Side-chain edits in a minibinder against a TfoX domain-containing protein

The binder covers a surface of the target, an actinomycete TfoX domain-containing protein, where strands and loops present methionines and aromatic rings among positively charged side chains. All structures and binding outcomes described here are computational predictions rather than measurements.

Target sequence: MAFDAELAERVRDVLGPRAGLAEKRMFSGLAFLLDGNMVCAVMSRGLMLRVGPDAYPTAIIQDGVSPFEMRGRAMNGWVLVDPAAVAGTDALIDWLDQGVRFAGGLPPGGTAKKKASRRTARGAAS

Starting binder sequence: PKFKNAEELAIYVIFMIIEMMERGMSDKSIRAAIRRFLRKNAGPEMRREFEENIDFLINFARQFLEEERARQ

Structure prediction before any mutation:
Amino acid sequence: MAFDAELAERVRDVLGPRAGLAEKRMFSGLAFLLDGNMVCAVMSRGLMLRVGPDAYPTAIIQDGVSPFEMRGRAMNGWVLVDPAAVAGTDALIDWLDQGVRFAGGLPPGGTAKKKASRRTARGAAS
Amino acid sequence: PKFKNAEELAIYVIFMIIEMMERGMSDKSIRAAIRRFLRKNAGPEMRREFEENIDFLINFARQFLEEERARQ
Repeated sequence: MAFDAELAERVRDVLGPRAGLAEKRMFSGLAFLLDGNMVCAVMSRGLMLRVGPDAYPTAIIQDGVSPFEMRGRAMNGWVLVDPAAVAGTDALIDWLDQGVRFAGGLPPGGTAKKKASRRTARGAAS
Repeated sequence: PKFKNAEELAIYVIFMIIEMMERGMSDKSIRAAIRRFLRKNAGPEMRREFEENIDFLINFARQFLEEERARQ
């Protein structure tokens, strides 16, 4: 399950309860979504946080914050926050607020809500 | 490729999806390629977890590429 369960509970406490908040397990991590848009994920590498492209340049110069990378590819708008950088509750609140502000500015579920649920054409049904 | 844990496998799969989308592969072709890859590189439990999350992973990769291209 989640490998940093204490951090996950702290994130849950800061973010919730909140209308539109949902959790989704993703392998060995836990993602938090607001109206279908990811805010953050607790991973073994730390807290993956969606700050968006406008905040990204400022976020990545902060202590304990780095670009979130996948096989050396930096994911613009996404940062990895070291657990030590959010050890304090005020710091965790401040970082999560950035993620909430970005995700809260997005259309609900992005364009995903316009897709039919699981009742799509035959190629998707099976 | 061998993977140390589920997180590394997930990151690799997301990376594959992004590359395939950049090459213009269709959604159907991408899904087939990922399923083929997982049959060779992951056990049944991991494959089941990916099936539960493949739509989420594809949507994540698509959103990332849309944001990246808007910046270019």

The 72-residue binder meets this surface with helices 1 and 3. Each variant is made from the best design so far and compared with it, and edited positions always belong to the binder.

1. Changing N to L at position 59, F to D at position 64 and R to N at position 71 leaves predicted affinity about the same. On helix 3, D64 keeps the phenylalanine's contact with target M75, N71 rests against target P53, and L59 only grazes the target. The starting design is retained.

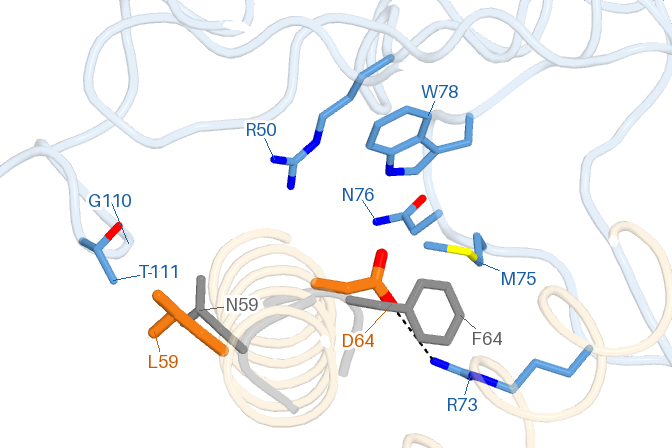
F to D at position 64 and N to L at position 59, with old side chains gray, new ones orange, and target residues including R50, M75 and W78 blue. In every panel, a dashed line is a polar contact in that particular model; a bond that most other predictions lack is treated as absent in the text.

2. Editing F to I at position 15 makes little difference to predicted binding. This helix 1 side chain trades target R71 and R73 for target M70, so one contact may compensate for the others. The edit is not kept.

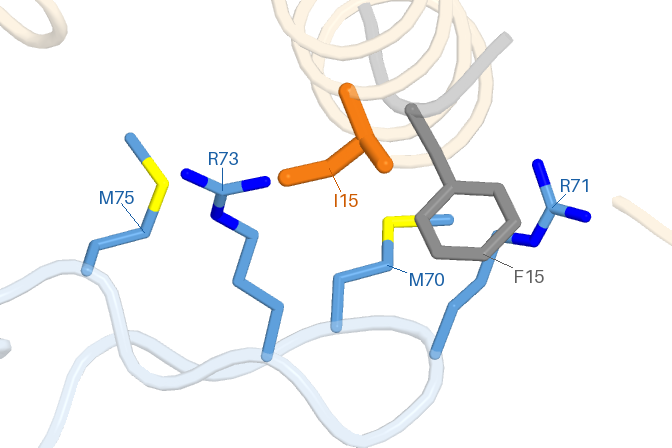
F to I at position 15, beside target M70, R71, R73 and M75.

3. Together, E to R at position 49, F to Y at position 60 and E to K at position 68 are predicted to impair binding severely. Originally, binder E49 touches target F27, binder F60 lies against target M75 and W78, and binder E68 forms a salt bridge with target R73. The variant cannot be placed reliably and is dropped; either charge reversal or the added hydroxyl could be responsible.

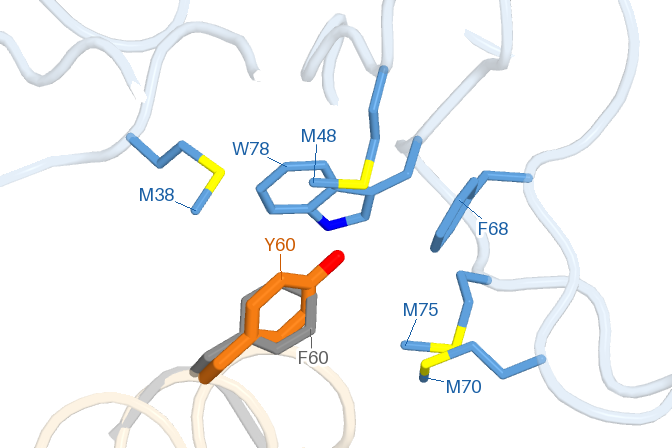
F to Y at position 60, overlaid on the earlier design's pose near target M38, M75 and W78.

4. With E to R at position 68 alone, predicted affinity is lower. The edit removes the acidic partner of target R73 and may replace attraction with repulsion, although the variant's placement is too uncertain to show this. The starting design stays.

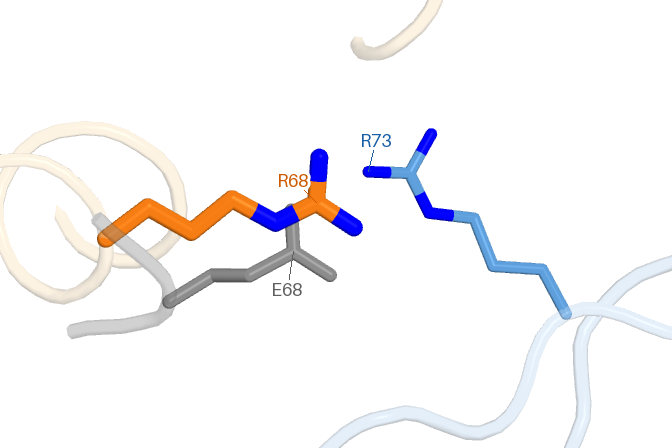
E to R at position 68, overlaid on the earlier design's pose beside target R73.

5. Combining I to Y at position 11, F to Y at position 15 and E to D at position 67 is expected to enhance affinity greatly. Binder Y11 reaches target M43 as well as R45 and M70, while binder Y15 keeps the phenylalanine's partners. Binder D67 preserves the salt bridge to target R50, adds contacts with target P53 and F102, and hydrogen-bonds to target W78. The shorter acid may let helix 3 sit closer, since binder Q63 gains hydrogen bonds to the target backbone, though binder E68 loses its salt bridge. All three edits are carried forward, their separate effects unresolved here.

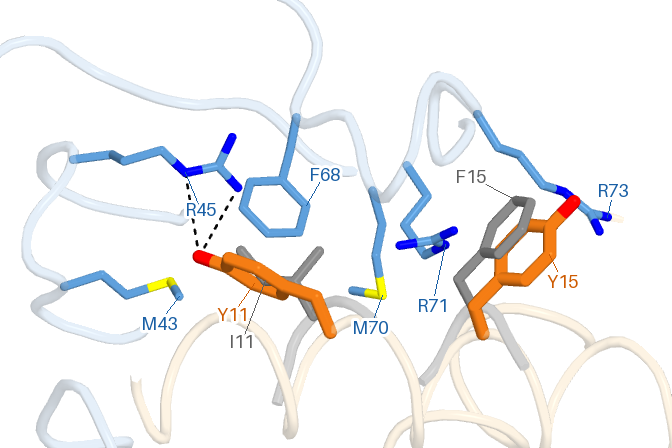
I to Y at position 11 and F to Y at position 15, with target M43, R45, M70, R71 and R73.

6. The variant with E to D at position 49, F to Y at position 50 and D to N at position 67 is a poorer predicted binder. Positions 49 and 50 still touch target F27. The neutral N67 hydrogen-bonds to target N76 but gives up target R50, W78 and F102, a plausible source of the decline. The edits are discarded.

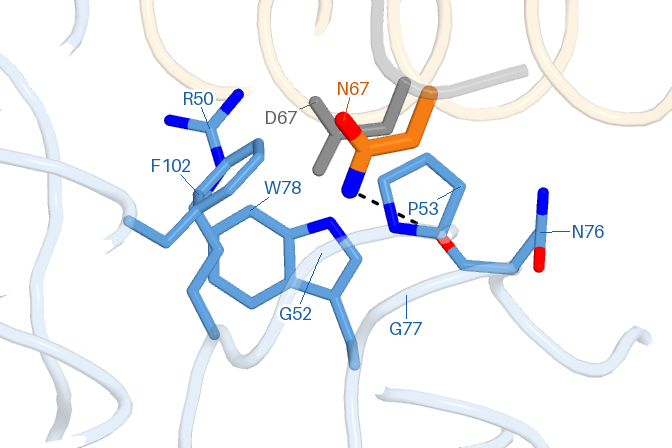
D to N at position 67, among target R50, P53, N76, W78 and F102.

7. On its own, D to I at position 67 sharply lowers predicted affinity. Isoleucine can supply neither the salt bridge to target R50 nor the hydrogen bond to target W78, and it finds no lasting contact in their place. Aspartate is retained.

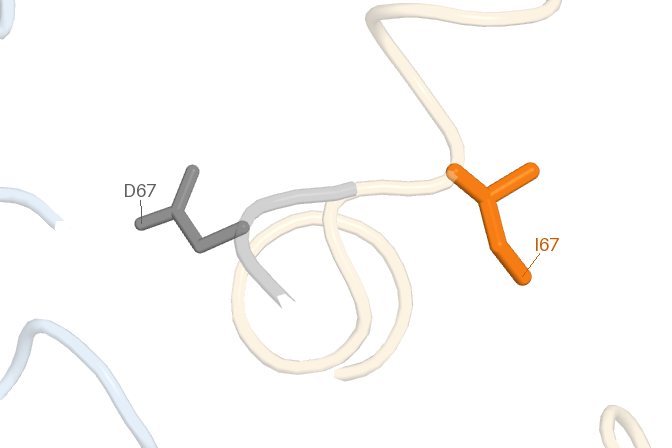
D to I at position 67, with the old binder overlaid on the new pose and no target residue close enough to draw.

8. Changing I to L at position 14, E to F at position 49 and E to F at position 68 is expected to reduce affinity. Binder L14 still meets target M70, and binder F49 touches target M26 as well as F27. Position 68 loses a hydrogen bond to the backbone of target N76, which its new ring merely brushes. That loss may contribute, and none of the edits is kept.

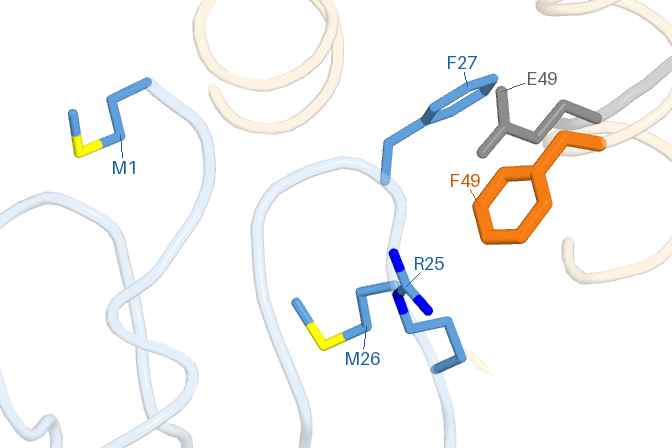
E to F at position 49, near target R25, M26 and F27.

9. Predicted affinity is much lower after E to I at position 7, E to L at position 49 and Q to E at position 72. Binder I7 cannot make the glutamate's hydrogen bond to target S44, binder L49 stays against target F27, and the terminal E72 has no stable partner. Binder Y11 and L57 also lose target M43 and F27, respectively, suggesting that both helices are disturbed. The variant is dropped.

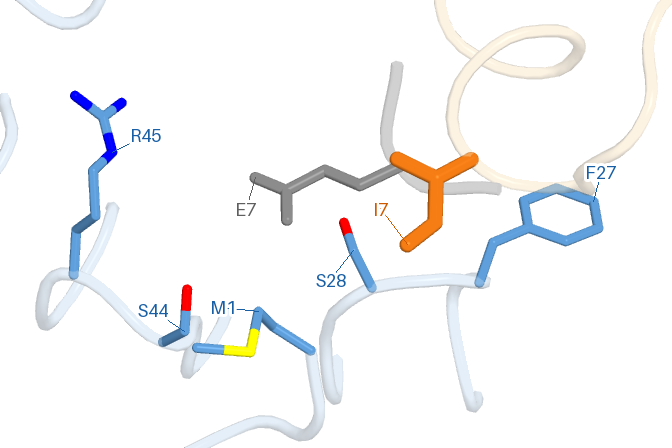
E to I at position 7, near target F27, S28, S44 and R45.

10. Introducing L to A at position 57, F to K at position 60 and D to P at position 67 gives a far poorer predicted binder. Beforehand, binder L57 touches target F27, and binder F60 nestles among target M38, M48, M70 and W78. No reliable arrangement emerges for the variant, which is rejected. Lost nonpolar bulk, a buried charge and a helix-disrupting proline in place of the acid are all possible causes.

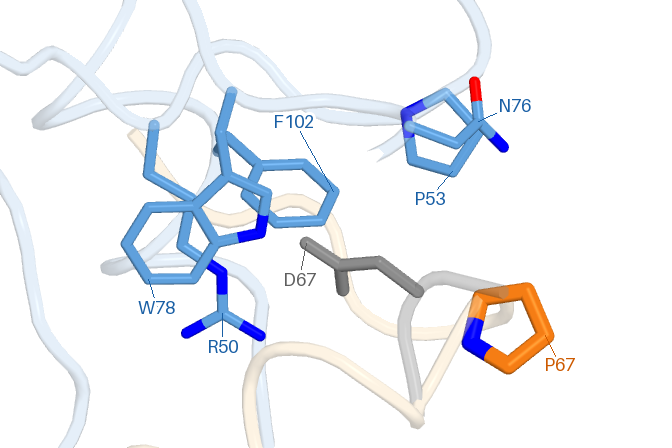
D to P at position 67, overlaid on the earlier design's pose near target R50, P53, W78 and F102.

11. The edits A to V at position 10, F to Y at position 64 and D to E at position 67 are predicted to impair binding greatly. Binder V10 and Y64 keep touching target F27 and M75, respectively. Binder E67 still pairs with target R50 but loses target P53 and W78, while binder Q63 loses hydrogen bonds to target M38 and R50. The longer acid may fit less well, though its effect is not isolated. The set is not adopted.

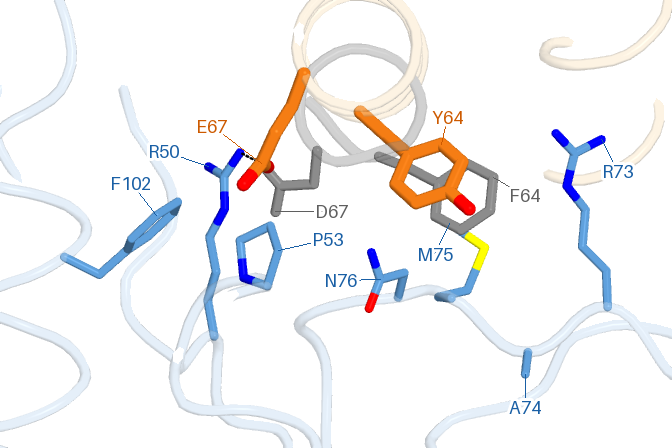
D to E at position 67 and F to Y at position 64, with target R50, P53, R73, M75 and F102.

12. A single edit, E to L at position 68, is predicted to improve binding. A hydrogen bond to the backbone of target N76 gives way to nonpolar contact with target M75, whose side chain probably suits leucine better than an acid. Binder F64 also gains target M48, and binder E66 forms a salt bridge with target R50. This becomes the best design so far.

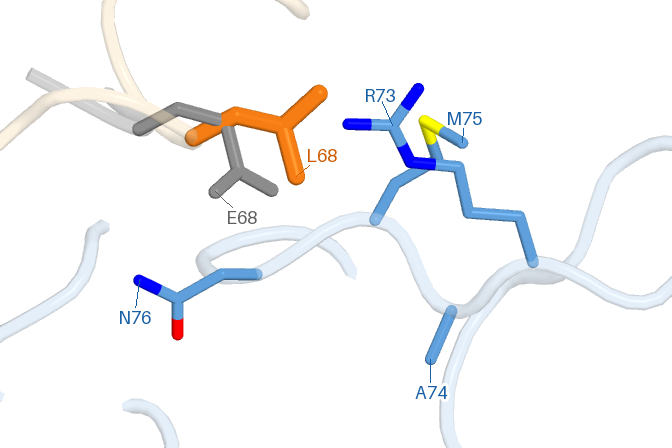
E to L at position 68, beside target R73, A74, M75 and N76.

13. Editing D to Q at position 67 is expected to reduce affinity substantially. Glutamine still reaches target P53 and F102, but the salt bridge to target R50 becomes a hydrogen bond and the bond to target W78 disappears. Both the charge and the short reach of aspartate appear useful, and it stays.

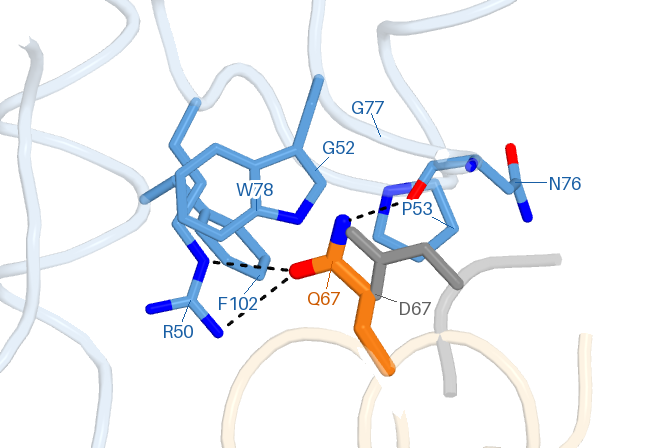
D to Q at position 67, among target R50, P53, N76, W78 and F102.

14. With E to R at position 49, D to E at position 67 and L to A at position 68, predicted affinity falls steeply. The replaced residues engage target F27, the target site around R50 and W78, and target M75, respectively. Because the new complex is uncertain, contacts cannot show which loss matters most. The variant is discarded.

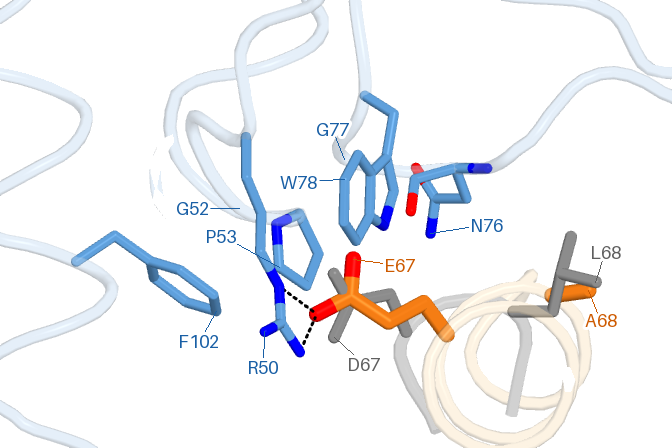
D to E at position 67 and L to A at position 68, with target R50, P53, N76 and W78.

15. Predicted binding is essentially unchanged by E to W at position 22. The helix 1 salt bridge to target R73 disappears, and tryptophan finds no regular partner. That bridge may be dispensable, or offset by a new hydrogen bond from binder Y15 to the same arginine. Glutamate is retained.

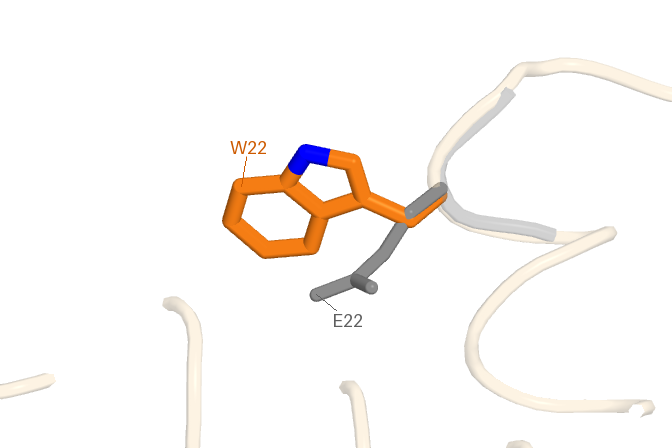
E to W at position 22, with the old binder overlaid on the new pose and no target residue near enough to show.

16. Changing A to L at position 10, E to R at position 19 and R to A at position 71 yields higher predicted affinity. Binder L10 exchanges target F27 for glancing contacts with target M26 and M43, and binder R19 just reaches target R73. Binder A71 settles against target P53 and N76, whereas the arginine had no consistent contact. Its small size may let the end of helix 3 approach, as binder L68 also gains target N76, but no edit can be credited alone. All three are carried forward.

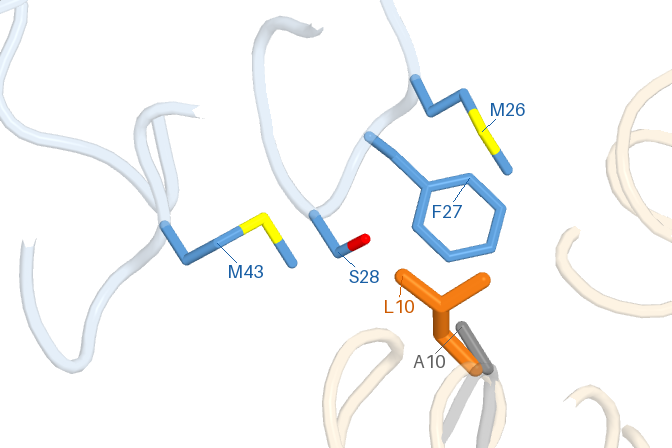
A to L at position 10, near target M26, F27, S28 and M43.

17. The edit A to R at position 70 has no appreciable effect on predicted affinity. Either side chain only skims target P53, suggesting a peripheral position, although binder A71 loses its contact with that proline. Alanine stays.

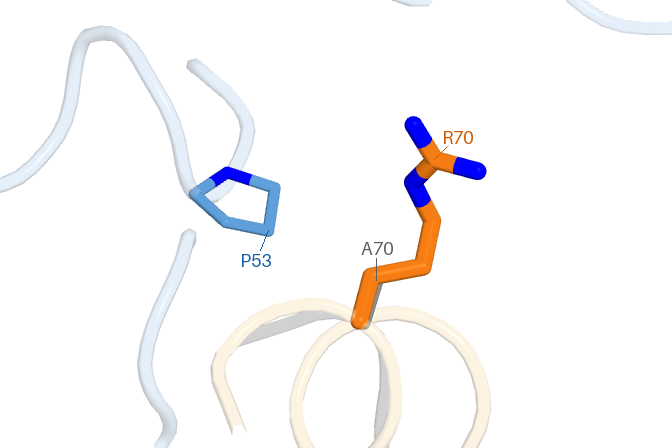
A to R at position 70, beside target P53.

18. Combining Y to D at position 12, E to Y at position 22 and F to W at position 64 produces a much poorer predicted binder. Binder D12 gains a salt bridge to target R71, while position 22 loses its bridge to target R73. Binder W64 keeps target M70, M75 and W78 but loses target M48 and F68, and binder E7 shifts from target M43 and S44 toward R45. The larger ring may displace the binder, though the other edits could contribute. The variant is dropped.

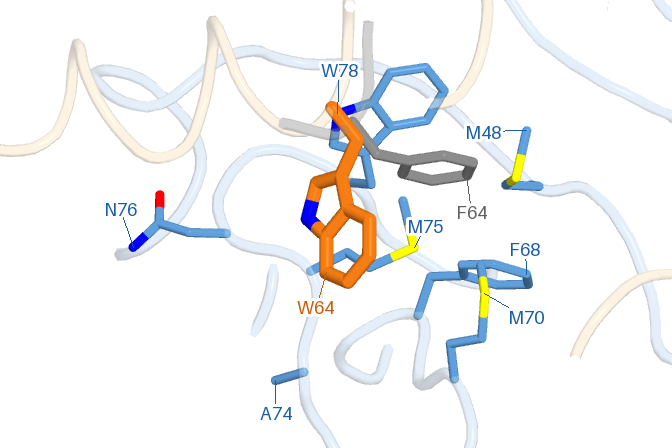
F to W at position 64, among target M48, F68, M70, M75 and W78.

The best design overall is variant 16, which includes the edits of variants 5 and 12. Its predicted affinity is far higher than that of the starting design, and its interface is modelled with confidence.

Final binder sequence: PKFKNAEELLYYVIYMIIRMMERGMSDKSIRAAIRRFLRKNAGPEMRREFEENIDFLINFARQFLEDLRAAQ

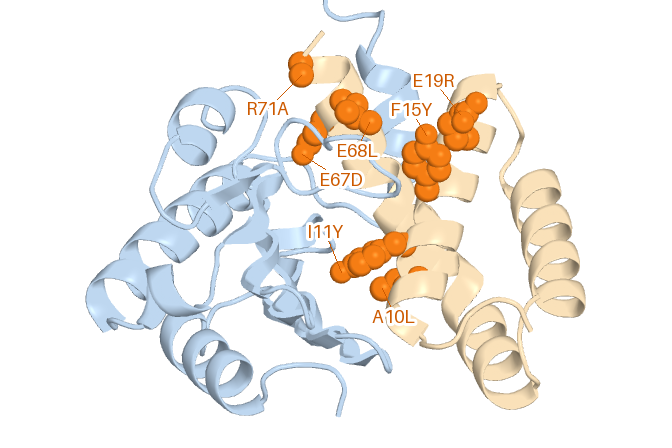
The final complex, with the target pale blue, the binder pale orange and side chains that differ from the start as orange spheres.

The predictions favor a binder whose helix 3 combines a short acid with a nonpolar face. The clearest preference is aspartate at position 67, pairing with target R50 and hydrogen-bonding to target W78, supported by binder Q63 and E66. Leucine is favored over glutamate at position 68, against target M75. Phenylalanines at positions 56, 60 and 64 cover the methionine-rich surface, while binder E49 and F50 hold target F27. On helix 1, E7 hydrogen-bonds to target S44, and tyrosines at positions 11 and 15 lie against target M70. These tyrosines, like binder L10, R19 and A71, are supported only as parts of combined edits.

The predictions disfavor replacing the aspartate at position 67, even with polar glutamine, and introducing arginine at position 68 near target R73. More tentatively, since the evidence comes from combined edits, they argue against arginine at position 49, more polar side chains at position 60, larger rings at position 64 and loss of hydrogen bonding at position 7.